# Substitutions in a nanobody modelled against a PIN domain-containing protein

A phenylalanine on a surface helix, with a glutamate beside it, marks the site considered here on a PIN domain-containing protein from Alphaproteobacteria. Every structure and binding outcome below comes from computation, not experiment.

Target sequence: MRRSWQKRADIMIAIDTNIVVRYLTGDHPEQSNRARSIVNEQPVFVAVTIALETEWVLRSAYGYSRFESASALRAFCGLPTVNVEDADCIAEALDLVEKSMDFGDALHLTRTAHCDGFVTFDRKLVKTAQAAGRRSVGEA

Starting nanobody (VHH), numbered sequentially along the chain: EVQLVESGGGLVQPGRSLTLSCAASGFMPSGALVGWYRQAPGKQRELVAAIADGRTDYADSVKGRFTISRDNAKNSIYLQMNSLRPEDTALYYCAARDFLDGEEYWGQGTQVTVSS

Modelled complex:
């Protein structure tokens, strides 16, 4: 009776960027269906680097705007079976994208918040970060 | 299956307002991204305004002039366009993306022409 819920409930399978992209876009009928089965049937883990790569692939290969890519990641990371590395940092990074920050830059900032400062050659990043209240971000 | 039908386009003078409507048939999850896209002659389709899970985004060229809204009870999406300019002339499409089922839906478009 309770066996059906205990089968592989304690395992967690890491998934790569292509699994996430197939899930979100549905662009390959066979592989997209497989990706859905994998993600919906068991706990899966998404590394922070996979989240980063997924955002870039959606923009560069699928023509998504930054808002569309961020919205797709929010939807995926919110699935009940999806476990995301540094989820708080990723969520905060997605919020910064809404303030016109590149997701990669935002993620670098949120993952280094424990440091005394952040240095970059990118003047737009400095301006955007300081406008978002991150005054420890400075131009090299 | 979702079908999207746009309406409200037309010819208007610069500085005037228009409201575009998009009626959806079929279920659209509240978490789906819905938006308005436009394509001017010889240009690529661009995102004009989008709403997902209560969050909104606008193209820089329309920020402060256009407002997107969604009425879940009427299964409809609206674009209020104020202070229209000739460069807003385009074919406007309503679109919905359901990231959790991998489906993308597009309307046939409604023409907006801003000219004196």
């Amino acid at each position: 009776m309770r066996r059906s819920w205990q089968k592989r409930a304690d395992i967690m399978i890491a998934i790569d960027t292509n699994i996430v992209v197939r899930y979100l876009t549905g662009d390959h009928p066979e592989q997209s269906n497989r990706a859905r089965s994998i993600v919906n049937e068991q706990p899966v883990f998404v590394a922070v680097t996979i989240a980063l790569e997924t955002e870039w692939v959606l923009r560069s290969a699928y023509g998504y705007s930054r808002f569309e890519s961020a919205s797709a990641l929010r939807a995926f990371c919110g699935l009940p079976t999806v476990n995301v590395e540094d989820a708080d940092c990723i969520a905060e990074a997605l919020d910064l994208v809404e303030k016109s920050m590149d997701f990669g830059d935002a993620l670098h900032l949120t993952r280094t918040a424990h440091c005394d400062g952040f240095v970059t050659f990118d003047r737009k990043l400095v301006k955007t970060a300081q406008a978002a209240g991150r005054r420890s971000v400075g131009e090299a | 299956e979702v079908q999207l039908v746009e309406s409200g386009g037309g010819l208007v003078q610069p500085g005037r307002s228009l409201t575009l409507s998009c009626a959806a048939s079929g279920f659209m999850p509240s978490g789906a991204l819905v938006g308005w896209y436009r394509q001017a002659p010889g240009k690529q389709r661009e995102l004009v305004a989008a709403i997902a899970d209560g969050r909104t985004d606008y193209a820089d060229s329309v920020k402060g002039r256009f407002t997107i809204s969604r009425d879940n009870a009427k299964n409809s999406i609206y674009l209020q366009m104020n202070s229209l300019r000739p460069e807003d002339t385009a074919l406007y499409y309503c679109a919905a993306r359901d990231f959790l089922d991998g489906e993308e839906y597009w309307g046939q478009g409604t023409q907006v022409t801003v000219s004196s």

In the starting model, binder Leu33 (CDR1) and Ala50, Ala52, Arg55 and Asp57 (CDR2) surround target Phe67. Target Glu68 takes a hydrogen bond from framework Tyr37 and a salt bridge from CDR3 Arg97, while binder Phe99 and Leu100 lie further along the same helix. Each round modifies the best design so far, called the reference, which is initially the starting nanobody.

1. The binder with p.Arg55Pro, p.Asp57Glu, p.Asp101Glu and p.Gly102Ser should bind less avidly than the reference. Binder Arg55 forms a salt bridge with target Glu98 and rests against Phe67 and Arg74. Proline lacks that charge and reach, which may explain the decline, although the variant cannot be placed reliably.

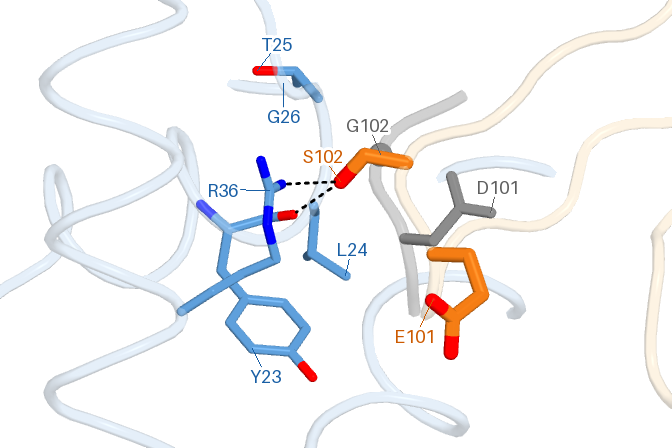
Binder p.Gly102Ser and p.Asp101Glu near target Tyr23 to Gly26 and Arg36, with old side chains gray, new ones orange and target residues blue. These views use one predicted model apiece and draw its polar contacts as dashes; the text goes by what most predictions agree on, which may be fewer bonds.

2. Combining p.Ala52Thr, p.Arg55Ile, p.Arg97His and p.Leu100Tyr is likely a major setback. Binder Arg55 and Arg97 pair with target Glu98 and Glu68, respectively. No dependable pose emerges, but isoleucine and a mostly neutral histidine would probably forfeit both salt bridges.

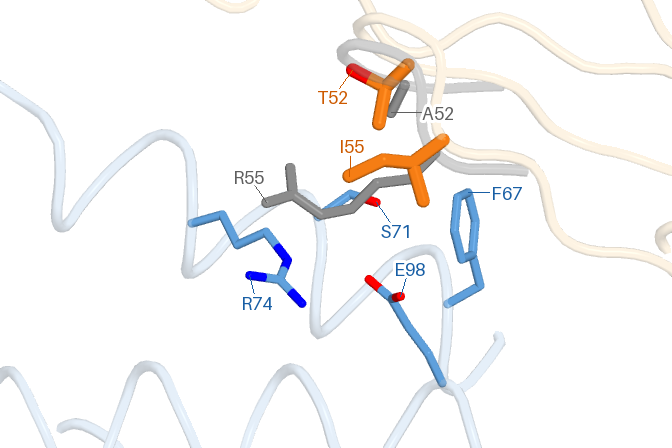
Binder p.Arg55Ile and p.Ala52Thr, overlaid on the reference pose near target Phe67, Arg74 and Glu98.

3. For the p.Phe99Tyr, p.Leu100Phe and p.Asp101Asn variant, predicted binding is far weaker than that of the reference. Binder Phe99 and Leu100 cover a largely apolar patch that includes target Leu24, Ala72, Ala75 and Leu79. An added hydroxyl and a bulkier ring may fit it poorly, though the new contacts are uncertain.

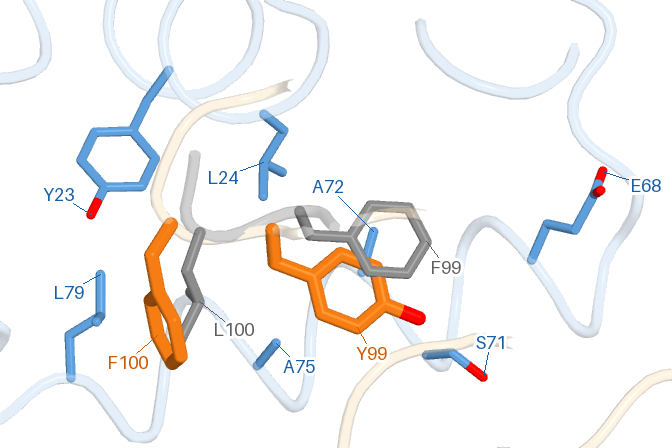
Binder p.Phe99Tyr and p.Leu100Phe beside target Leu24, Ala72, Ala75 and Leu79.

4. With p.Ile51Val, p.Arg55Trp and p.Leu100Ile, the binder should hold the target much less avidly. Its placement is unresolved. Tryptophan cannot replace the salt bridge to target Glu98, and β-branched isoleucine may sit differently against target Ala75 and Leu79. Binder Ile51 only grazes target Phe67 in the reference.

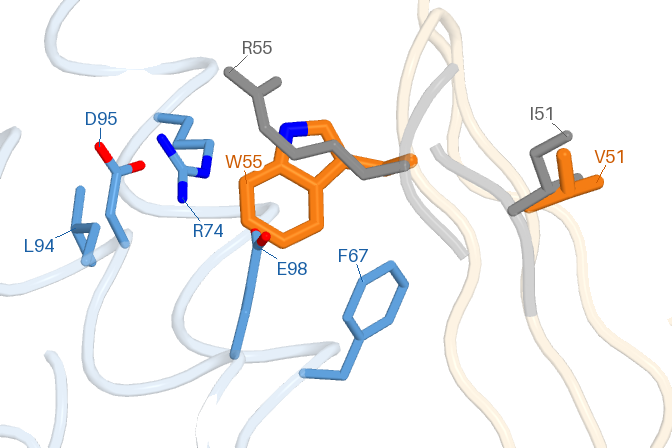
Binder p.Arg55Trp and p.Ile51Val, superposed on the reference near target Phe67, Arg74 and Glu98.

5. The pair p.Ala52Val and p.Arg97Gln is probably a large step back. Glutamine removes the binder charge facing target Glu68, while valine adds bulk beside target Phe67. The lost salt bridge is a plausible cause, but the substitutions are not separated and the modelled complex is unreliable.

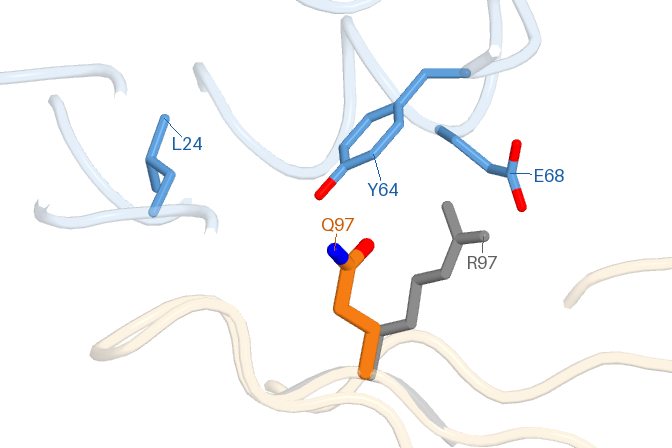
Binder p.Arg97Gln in the reference pose, with target Leu24, Tyr64 and Glu68.

6. For p.Leu33Val, p.Asp57Leu and p.Arg97Glu, computed binding falls far below the reference. No trustworthy arrangement is found. Binder Glu97 would be expected to repel target Glu68, and the shorter Val33 may lose the hold that leucine has on target Phe67 and Glu68.

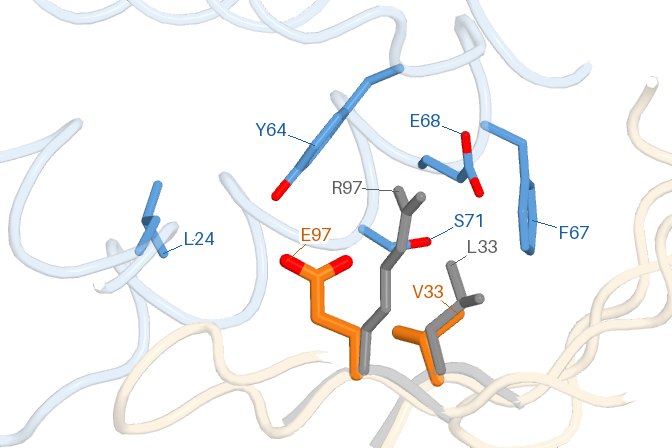
Binder p.Leu33Val and p.Arg97Glu, overlaid on the reference near target Tyr64, Phe67 and Glu68.

7. The binder with p.Arg97Lys and p.Gly102Asn should bind more avidly, and it becomes the reference. Where glycine makes only glancing contact, binder Asn102 hydrogen-bonds to target Arg36 and the backbone of Tyr23 and Leu24. Binder Lys97 keeps the salt bridge to target Glu68 but leaves Tyr64. Binder Phe99 gains contact with target Glu68, and binder Asp101 loses its backbone hydrogen bond to target Arg36. The new asparagine bonds plausibly outweigh the losses, although neither substitution is tested alone.

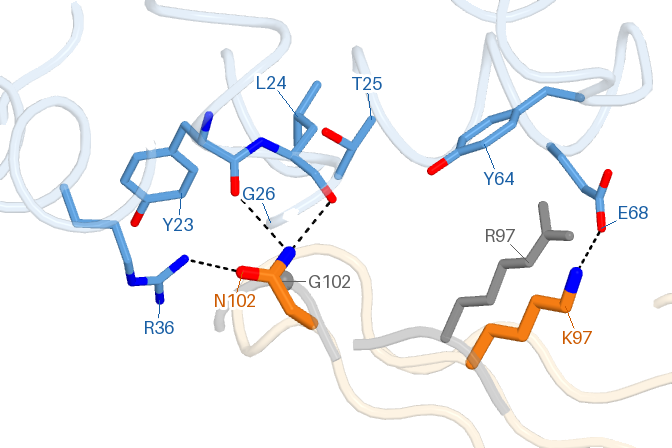
Binder p.Gly102Asn and p.Arg97Lys with target Tyr23, Leu24, Arg36 and Glu68.

8. Introducing p.Ala52Val, p.Asp57Glu and p.Asn102Asp is likely a severe setback. The first two enlarge side chains bordering target Phe67. The aspartate side chain, unlike asparagine, cannot donate hydrogen bonds, so it may lose the target backbone at Tyr23 and Leu24. No reliable pose confirms this.

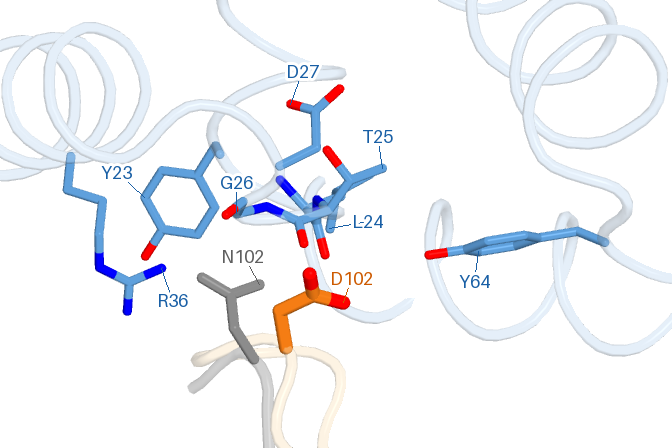
Binder p.Asn102Asp, superposed on the reference near target Tyr23, Leu24 and Arg36.

9. The p.Arg55Tyr, p.Asp57Val, p.Lys97Tyr and p.Leu100Phe variant has much weaker predicted binding. Its geometry is uncertain, but the cationic partners of target Glu68 and Glu98 are both gone, and the added hydrophobic surface apparently does not compensate.

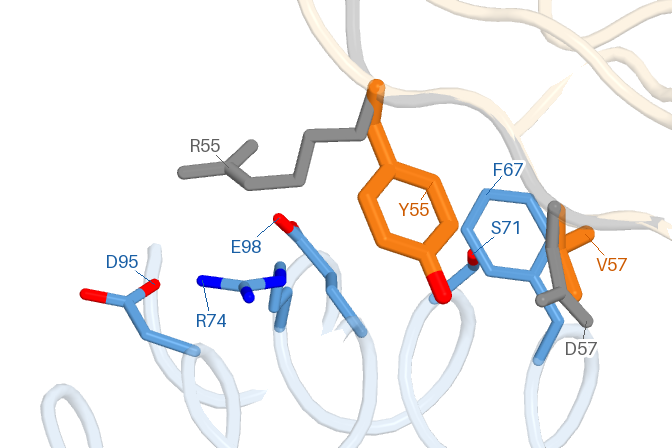
Binder p.Arg55Tyr and p.Asp57Val in the reference pose, with target Phe67, Arg74 and Glu98.

10. With p.Asp57Gly and p.Leu100Tyr, the nanobody should bind far less avidly. Glycine removes a side chain lying against target Phe67, and tyrosine may be too large or polar for target Ala75 and Leu79. The model settles on no clear binding mode.

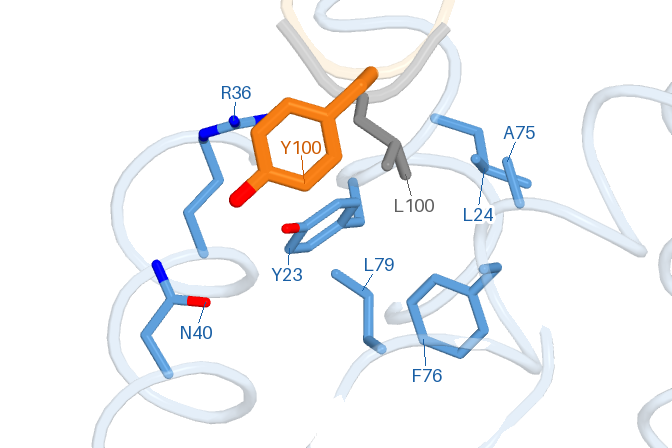
Binder p.Leu100Tyr, overlaid on the reference near target Ala75, Phe76 and Leu79.

11. The set p.Met28Ile, p.Ala52Val, p.Lys97Arg and p.Asp101Leu is likely an improvement and is carried forward. Binder Val52 keeps contact with target Phe67 while offering more apolar surface, Arg97 preserves the salt bridge to target Glu68, and framework Leu47 now meets that glutamate too. Binder residue 28 has no steady contact, and residue 101 still only brushes target Arg36. Credit cannot be assigned, but Val52, also present in rounds 5 and 8, is evidently tolerated here.

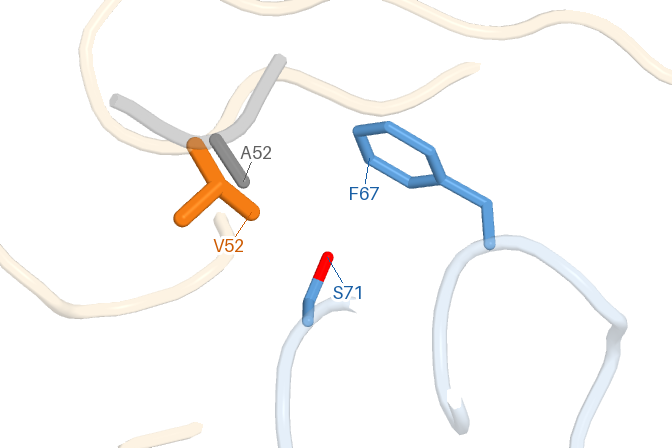
Binder p.Ala52Val beside target Phe67 and Ser71.

12. For p.Leu33Phe, p.Val52Ile and p.Asp57Gln, modelled binding is far weaker than that of the new reference. Binder Phe33 adds contact with target Ser71, and Gln57 with target Glu98. However, binder residue 52 shifts from target Phe67 to Ser71, and binder Leu47 loses target Glu68. The larger side chains may crowd the pocket around the target phenylalanine.

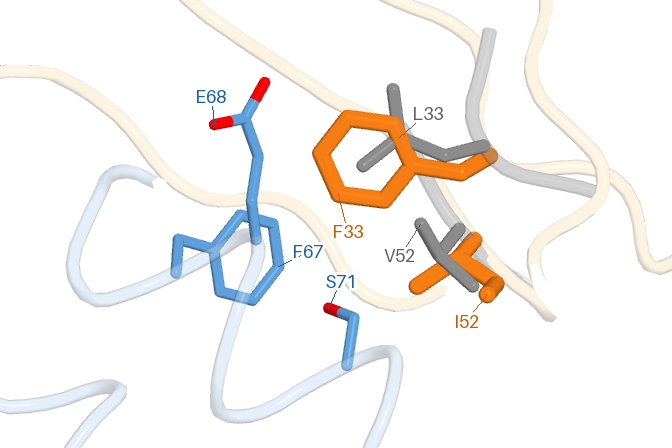
Binder p.Leu33Phe and p.Val52Ile with target Phe67, Glu68 and Ser71.

13. The binder with p.Arg55Tyr, p.Asp57Ser, p.Phe99Arg and p.Leu101Trp should bind much less avidly. It cannot be positioned with confidence. Arginine would put a charge where binder Phe99 lies against target Tyr64, Glu68, Ser71 and Ala72, and the salt bridge to target Glu98 is again forfeited.

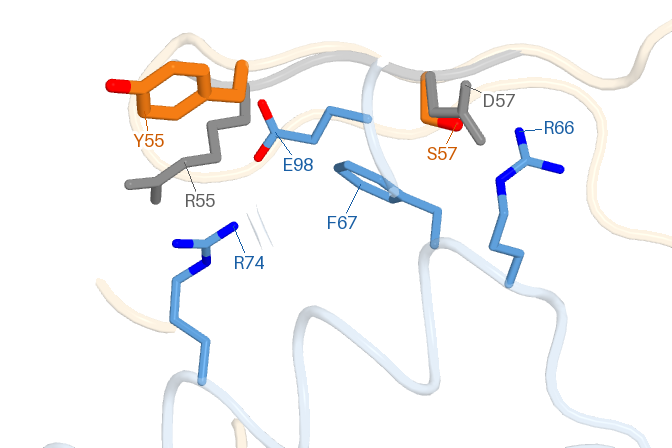
Binder p.Arg55Tyr and p.Asp57Ser, superposed on the reference near target Phe67, Arg74 and Glu98.

14. Pairing p.Leu33Pro with p.Leu101Asp is probably a major setback. Binder Leu33 touches target Phe67 and Glu68, and proline could both reduce that packing and distort the backbone. Binder Asp101 occurs in earlier references, making it the less likely cause, though the variant's contacts are unresolved.

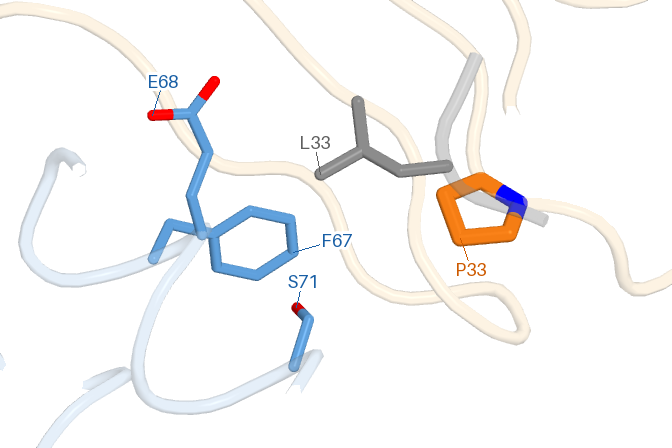
Binder p.Leu33Pro in the reference pose, with target Phe67, Glu68 and Ser71.

15. The p.Val52Pro, p.Arg55Asp, p.Thr56Val and p.Phe99Leu variant has far weaker computed binding. No credible pose distinguishes among several possible causes. Binder Asp55 would face the like-charged target Glu98, proline may reshape CDR2, and leucine offers less surface than phenylalanine to target Tyr64 and Ala72.

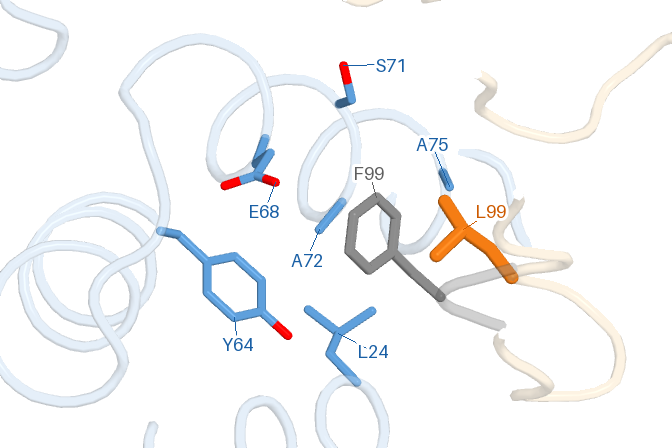
Binder p.Phe99Leu, overlaid on the reference near target Tyr64, Glu68, Ser71 and Ala72.

16. With p.Leu33Arg, p.Arg97His, p.Leu100Ile and p.Leu101Asp, binding should be much less avid. The placement is doubtful, but a charge replaces leucine beside target Phe67, and target Glu68 probably loses its usual salt bridge. Isoleucine may also disturb binder position 100, where leucine contacts target Ala75 and Leu79 and makes a backbone hydrogen bond to Arg36.

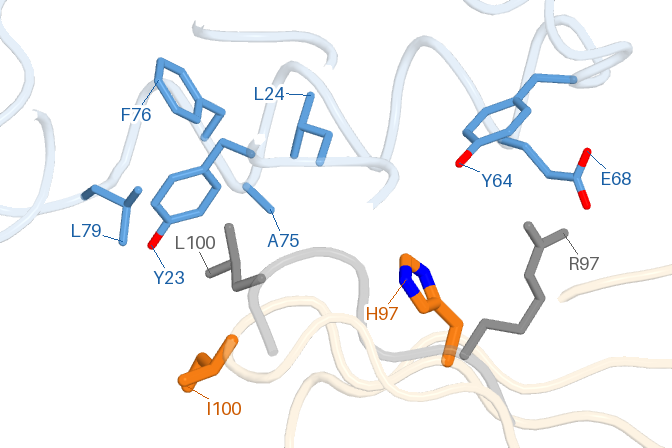
Binder p.Leu100Ile and p.Arg97His, superposed on the reference near target Glu68, Ala75 and Leu79.

17. Combining p.Ala50Gly, p.Thr56Val and p.Leu101Asn is likely an improvement, and all three enter the reference. Binder residue 50 goes from resting on target Phe67 to skimming it, while residues 56 and 101 remain marginal to target Phe67 and Arg36, respectively. These contacts do not explain the gain.

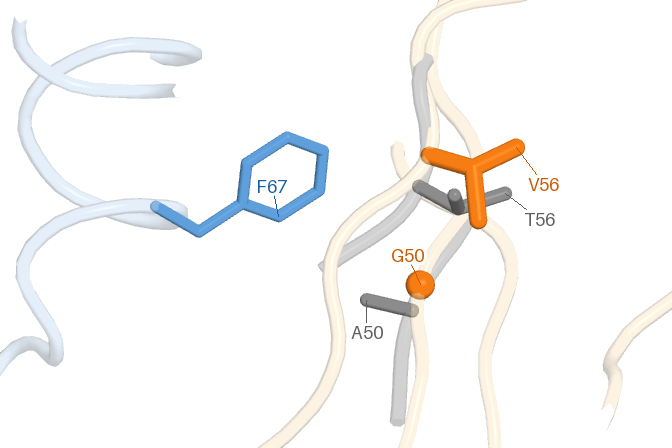
Binder p.Ala50Gly and p.Thr56Val near target Phe67.

18. For p.Gly50Ala, p.Asp53Gly, p.Val56Thr and p.Asn101Leu, predicted binding is weaker than that of the reference. The variant reverses round 17 and alters binder residue 53, which has no stable target contact. Binder Ala50 regains its packing against target Phe67, so an added contact need not mean a better design.

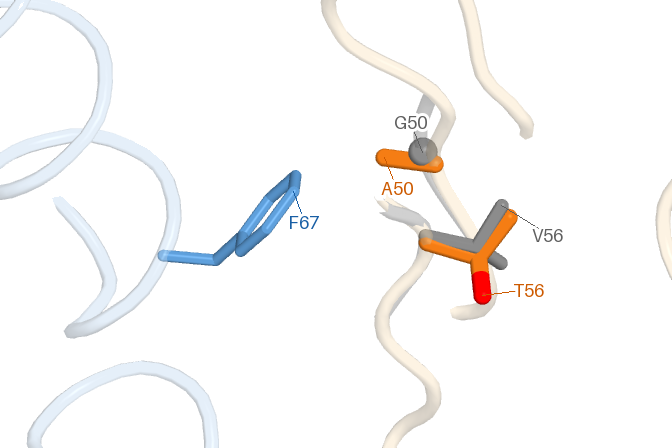
Binder p.Gly50Ala and p.Val56Thr near target Phe67.

The best design overall is that of round 17, which has a confidently modelled interface and is predicted to bind far better than the start. It carries p.Met28Ile, p.Ala50Gly, p.Ala52Val, p.Thr56Val, p.Asp101Asn and p.Gly102Asn.

Final sequence: EVQLVESGGGLVQPGRSLTLSCAASGFIPSGALVGWYRQAPGKQRELVAGIVDGRVDYADSVKGRFTISRDNAKNSIYLQMNSLRPEDTALYYCAARDFLNNEEYWGQGTQVTVSS

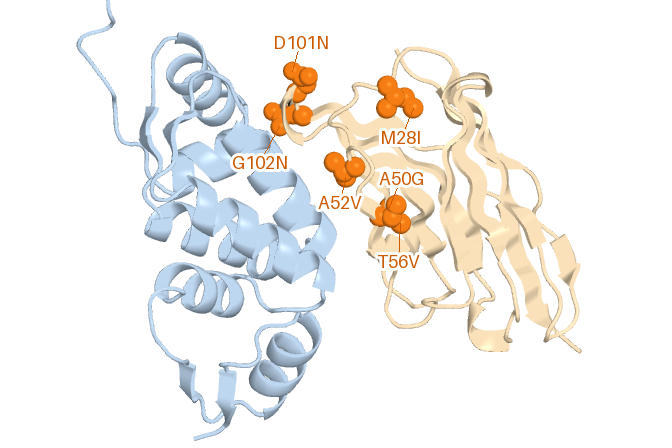
The final complex, with the target pale blue, the binder pale orange and side chains that differ from the start as orange spheres.

The predictions favor a binder that surrounds target Phe67 with moderately sized side chains: aliphatic Leu33, Leu47 and Val52, together with Asp57. They favor a cation at binder position 97 (arginine or lysine) and the Tyr37 hydroxyl for target Glu68, and binder Arg55 for target Glu98. In CDR3, they favor aromatic Phe99 and aliphatic Leu100 along the target helix, and the Asn102 amide against the backbone of target Tyr23 and Leu24. Framework Lys63 adds a hydrogen bond to target Ser100, while binder position 101 accepts varied chemistry.

The lower-ranked variants suggest avoiding loss of either salt bridge, proline or large side chains around target Phe67, and replacement of binder Phe99 or Leu100. Because every round changes several residues, these preferences remain inferences from combinations.